User: An arginine on a strand of bacterial ribosome-binding factor A lies between acidic side chains from both chains of my antibody Fv.

The target is: MSKRPKMLASVVREVIAPVLRECPRACGVVAITEVEVSSDFSYATVYVSSLHELDLAMAFLEERLPQLKRALGQIRRRRIPELRFRKDPRAERGARLDALLG

The starting binder is: VH: QITLKESGPTLVKPTQTLTLTCTVSGFDLTFNRVHWIRQPPGKALEWLGVIKFSGGTDYNAAFMSRLTITKDNSKNQVVLTMNNMDPVDTATYYCARSLVNENTMDYWGQGTLVTVSS VL: DIQMTQSPSSLSASVGDRVTITCKASQDISRDAAWYQQKPGKAPKLLIYDAYVLQTGVPDRFSGSGYGTDFTFTISSLQPEDIATYFCQQGISRSPTFGQGTKLEIK

Expert: That is target R86, which meets heavy-chain E102 and light-chain D32 and D50, numbered sequentially along each chain. All structures and binding effects here are computed predictions, not measurements.

User: Heavy-chain N101 rests against target M58 and F85. Will N101T let the binder engage the target more strongly?

Expert: Yes, more strongly, by prediction. Threonine keeps those contacts, adds target E62 and hydrogen-bonds to the F85 backbone, though light-chain S30 loses its bond to target E36. The compact, branched side chain probably fits better beside the strand. This becomes the template, the best design so far, on which edits build.

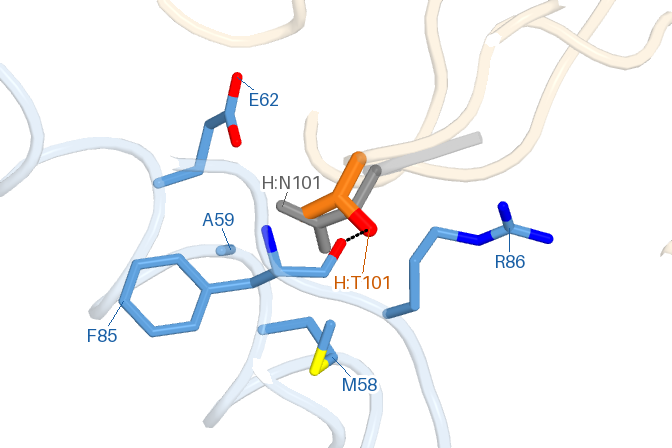
Heavy-chain N101T with target M58, E62 and F85, showing the old side chain gray, the new orange and the target blue. Only one of the repeated predictions is pictured each time, with dashes for its possible hydrogen bonds; the text goes by what most predictions agree on, which may be fewer bonds.

User: Light-chain D28 touches target S38 and hydrogen-bonds to the side chain and backbone of S39. Is D28N likely to make the binder stickier?

Expert: No, likely far less sticky. No reliable bound arrangement is predicted. Asparagine is similar in size, so this target loop may need a charged hydrogen-bond acceptor.

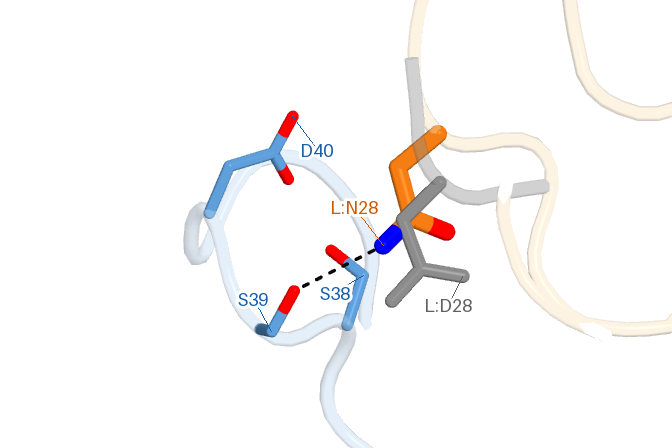
Light-chain D28N with target S38, S39 and D40.

User: Light-chain L54 grazes target R96. Say we engineer in L54R: gain, loss or no real change?

Expert: No real change is predicted. Arginine finds no lasting partner, and leucine probably contributes little. The template keeps leucine.

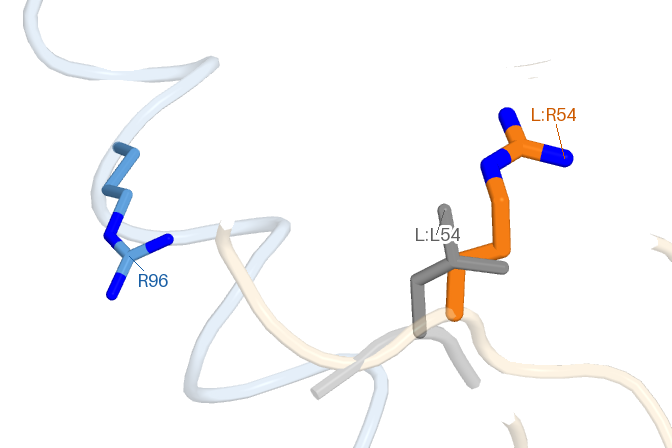
Light-chain L54R with target R96.

User: Light-chain D32 forms salt bridges with target R84 and R86, light-chain Y49 hydrogen-bonds to target E92, and light-chain S93 touches target Y43. Will D32Y/Y49L/S93N strengthen engagement?

Expert: No, predicted binding is far weaker, with no dependable placement. Losing the salt bridges is a plausible cause, but this trial cannot separate the edits.

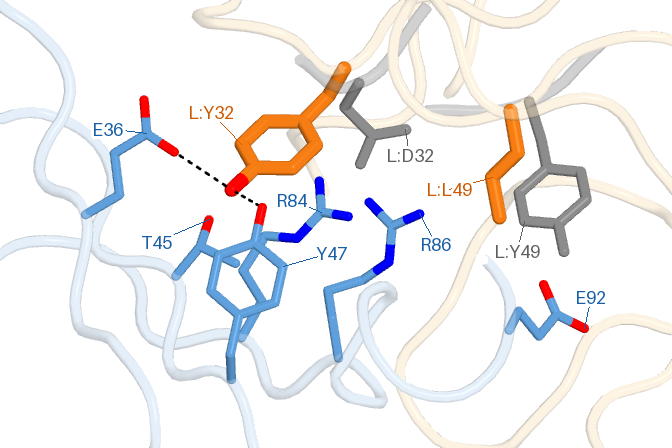
Light-chain D32Y/Y49L with target R84, R86 and E92.

User: Light-chain Q27 hydrogen-bonds to target D40. Is Q27H likely to be stickier?

Expert: No, likely unchanged in the model. Histidine only brushes D40, suggesting that the bond is dispensable. Glutamine stays.

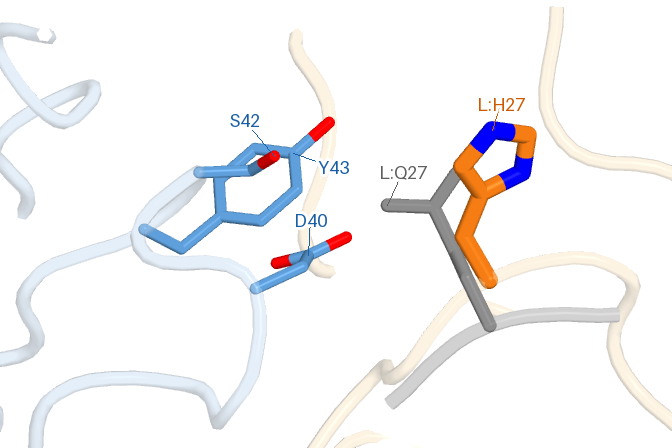
Light-chain Q27H with target D40, S42 and Y43.

User: Light-chain S93 lies against target Y43. Gain, loss or no real change with S93Q?

Expert: A predicted loss. The complex is too uncertain to read contacts from, but glutamine may be too long for this spot.

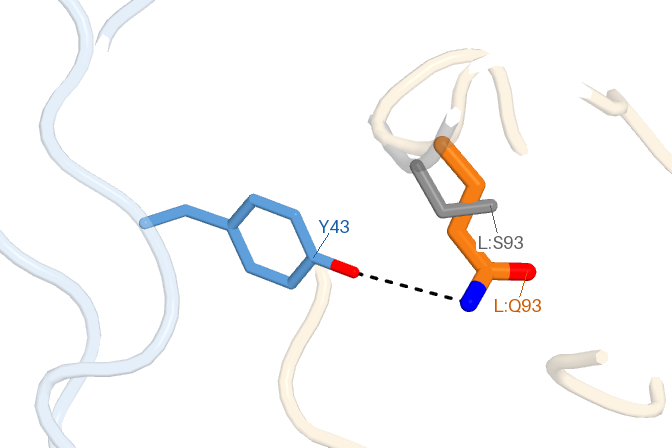
Light-chain S93Q with target Y43.

User: Light-chain R31 forms salt bridges with target E34 and E36 and leans on Y47. Will R31N engage more strongly?

Expert: No, far less strongly in the prediction, which yields no convincing complex. Asparagine presumably lacks the charge and reach these glutamates call for.

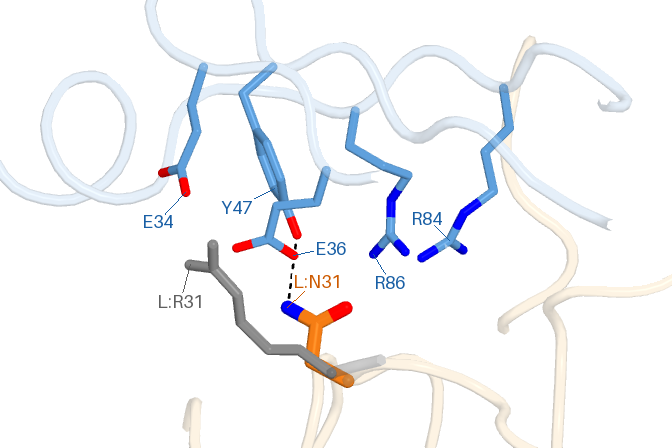
Light-chain R31N with target E34, E36 and Y47.

User: Is light-chain D32G, replacing the partner of target R84 and R86, likely to be stickier?

Expert: No, it is expected to be much less sticky, and its placement is uncertain. Glycine removes the charge facing those arginines and may also loosen the loop.

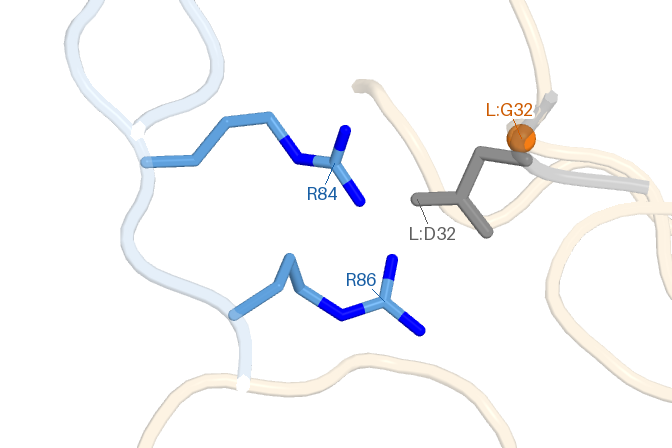
Light-chain D32G with target R84 and R86.

User: Say we make light-chain D28Q, where aspartate holds target S38 and S39. Gain, loss or neither?

Expert: A large predicted loss, without a trustworthy bound structure. Both neutral amides fare badly here, which points to the carboxylate itself.

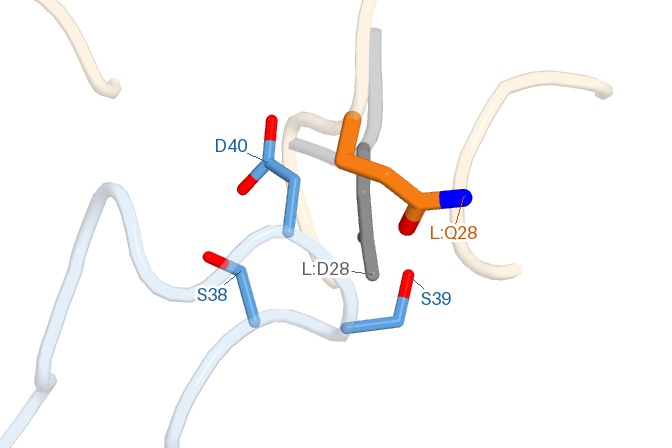
Light-chain D28Q with target S38, S39 and D40.

User: Will light-chain D32Y alone, replacing the aspartate paired with target R84 and R86, tighten binding?

Expert: No, computed binding is far weaker, and no clear arrangement emerges. This edit needs no companions to cause a large loss, probably because a bulky neutral ring cannot stand in for the charge.

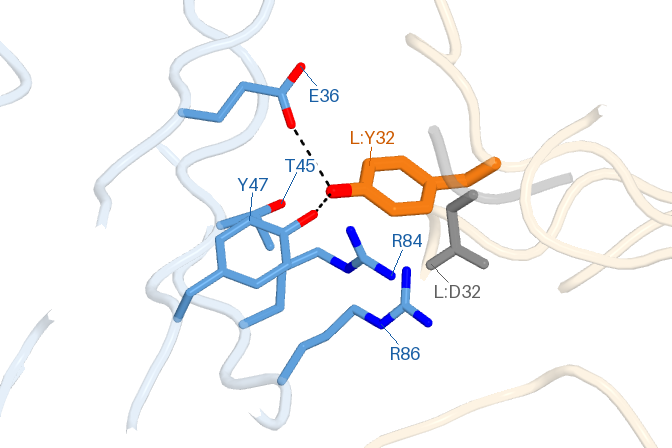
Light-chain D32Y with target Y47, R84 and R86.

User: Light-chain S30 skims target E36 and S38. Is S30I likely to make the binder stickier?

Expert: Yes, stickier by prediction. Isoleucine nestles against target E36, V37, S38 and Y43, apparently filling space that serine leaves empty. Elsewhere, light-chain I92 gains a backbone hydrogen bond to target R84, while light-chain R31 loses its packing with target Y47. The edit joins the template.

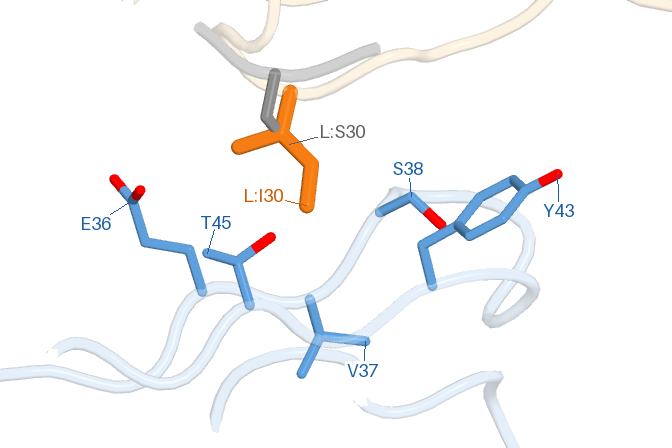
Light-chain S30I with target E36, V37, S38 and Y43.

User: Heavy-chain F31 sits against D55, L56 and A59 on a target helix. Gain, loss or no real change with F31L?

Expert: A predicted gain, so the template takes it. Leucine touches those residues only lightly, which does not explain the result. It may let the binder settle differently: heavy-chain E102 now bonds to the target K87 backbone, and light-chain R31 regains target Y47.

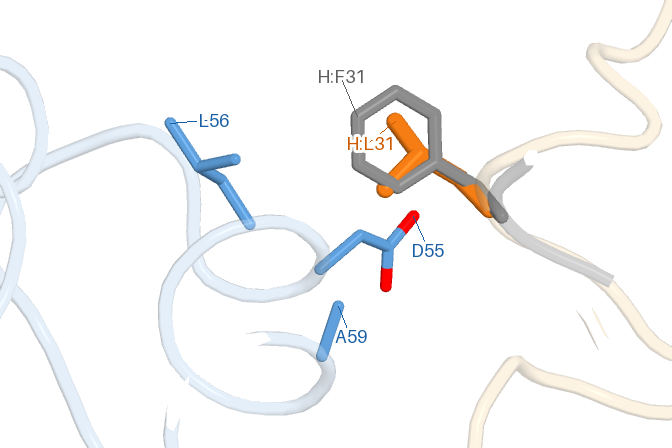
Heavy-chain F31L with target D55, L56 and A59.

User: Given that light contact with target D55, L56 and A59, will heavy-chain L31I engage more strongly?

Expert: No, less strongly, as modelled. Isoleucine misses target L56, and the contacts just gained with target K87 and Y47 disappear. Branching nearer the backbone may shift how the binder sits.

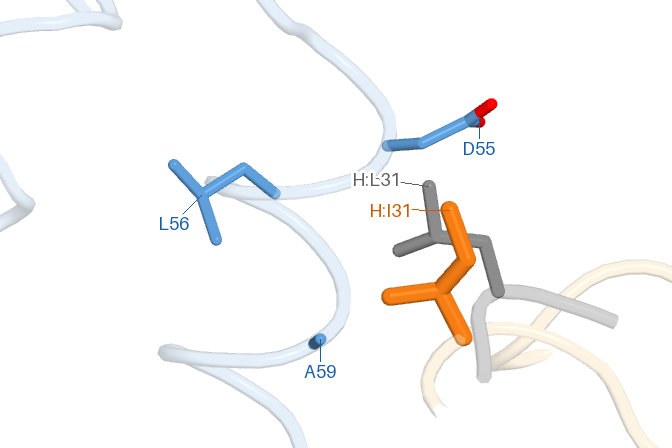
Heavy-chain L31I with target D55, L56 and A59.

User: Heavy-chain F53 covers target A59, E62 and E63, heavy-chain E102 holds target R86 and the K87 backbone, and light-chain Y52 grazes target P89 and R93. Is heavy-chain F53Y/E102D with light-chain Y52D likely to be stickier?

Expert: No, predicted binding is about the same, and the template stands. Heavy-chain Y53 bonds to the target E63 backbone, while heavy-chain D102 keeps the R86 salt bridge but loses K87. Light-chain D52 pairs with target R90, which also comes near the positive light-chain R31. Gains and costs may cancel.

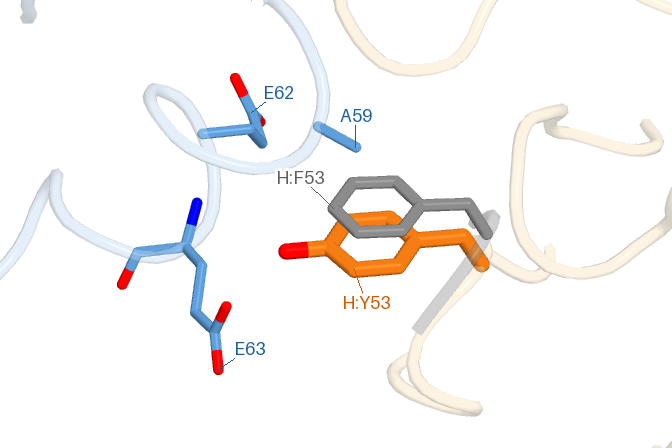
Heavy-chain F53Y with target A59, E62 and E63.

User: Say light-chain D32S replaces the aspartate bridging target R84 and R86. Gain, loss or neither?

Expert: A predicted loss, though milder than with glycine or tyrosine on the earlier template. Serine just reaches target T45 and R86, and light-chain R94 lies near the like charges of target K69 and R84. Missing negative charge is again the likely problem.

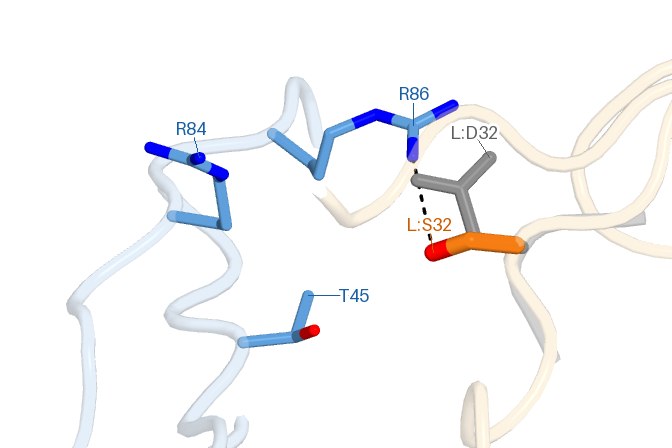
Light-chain D32S with target T45, R84 and R86.

User: Heavy-chain L99 contacts target K87, light-chain V53 brushes target P89, and light-chain R94 pairs with target E82. Will heavy-chain L99E with light-chain V53T/R94S engage more strongly?

Expert: No, about as strongly by prediction, so none is kept. The glutamate forms a salt bridge with target K87 but sits near acidic D55, and neither new light-chain residue makes steady contact. One salt bridge may simply replace another.

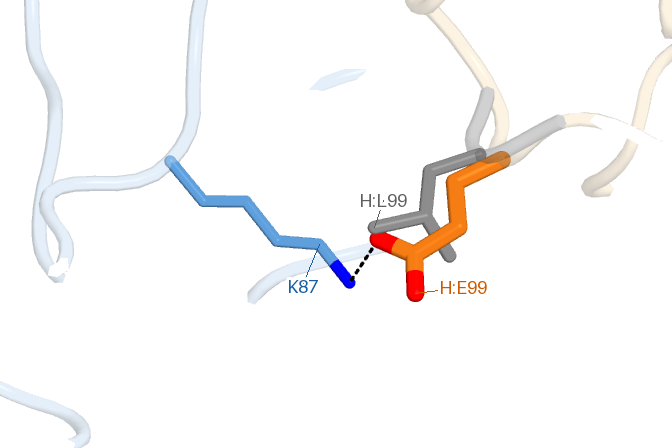
Heavy-chain L99E with target K87.

User: Heavy-chain L99 and light-chain R94 still meet target K87 and E82 respectively, and light-chain L54 has a backbone hydrogen bond to target R96. Is heavy-chain L99E with light-chain L54R/R94D likely to be stickier?

Expert: Yes, it is predicted to be stickier, and all three edits enter the template. Heavy-chain E99 pairs with target K87, still near D55, and light-chain R54 has no stable partner. Light-chain D94 takes over target R84 from light-chain D32. Target R86 loses its salt bridge to heavy-chain E102 but gains bonds to the backbones of heavy-chain T101 and light-chain G91. Since L54R alone and the other L99E combination change little, the charge reversal R94D is a plausible contributor, but no trial isolates it.

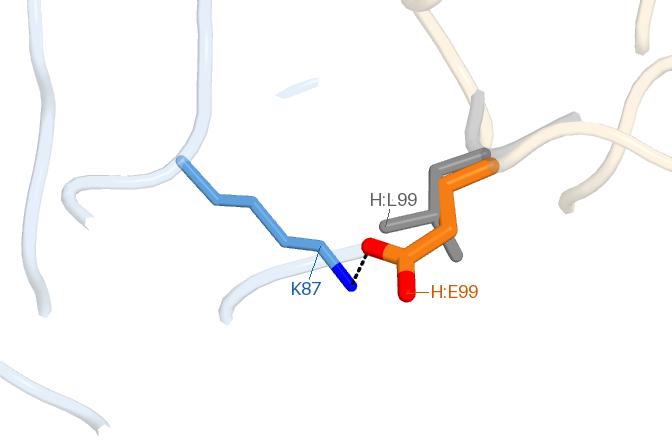
Heavy-chain L99E with target K87.

User: Which design comes out best?

Expert: The one with heavy-chain F31L/L99E/N101T and light-chain S30I/L54R/R94D. Its interface is confidently modelled, and its predicted binding is far better than that of the starting binder.

Its sequence is: VH: QITLKESGPTLVKPTQTLTLTCTVSGFDLTLNRVHWIRQPPGKALEWLGVIKFSGGTDYNAAFMSRLTITKDNSKNQVVLTMNNMDPVDTATYYCARSEVTENTMDYWGQGTLVTVSS VL: DIQMTQSPSSLSASVGDRVTITCKASQDIIRDAAWYQQKPGKAPKLLIYDAYVRQTGVPDRFSGSGYGTDFTFTISSLQPEDIATYFCQQGISDSPTFGQGTKLEIK

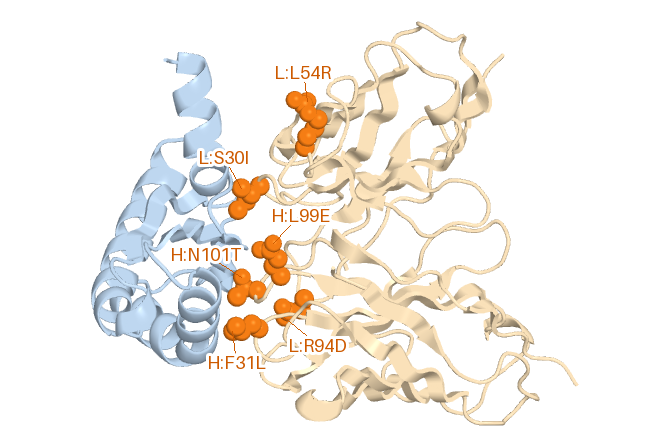
The whole final complex, with the target pale blue, the binder pale orange and side chains that differ from the start as orange spheres.

User: What does this target want from a binder?

Expert: The predictions favor a charged first light-chain loop: D28 for the target loop at S39, R31 for target E36, and D32 for target R86. Between them, they favor a hydrophobic isoleucine at light-chain 30. On the heavy chain, they prefer threonine at 101 beside target F85, and leucine over phenylalanine or isoleucine at 31. Acids at heavy-chain 99 and light-chain 94 suit target K87 and R84, though their support comes only from a combination.

The predictions argue against neutralizing light-chain 28, 31 or 32, or lengthening light-chain S93 to glutamine. Light-chain 27 and 54 appear more tolerant.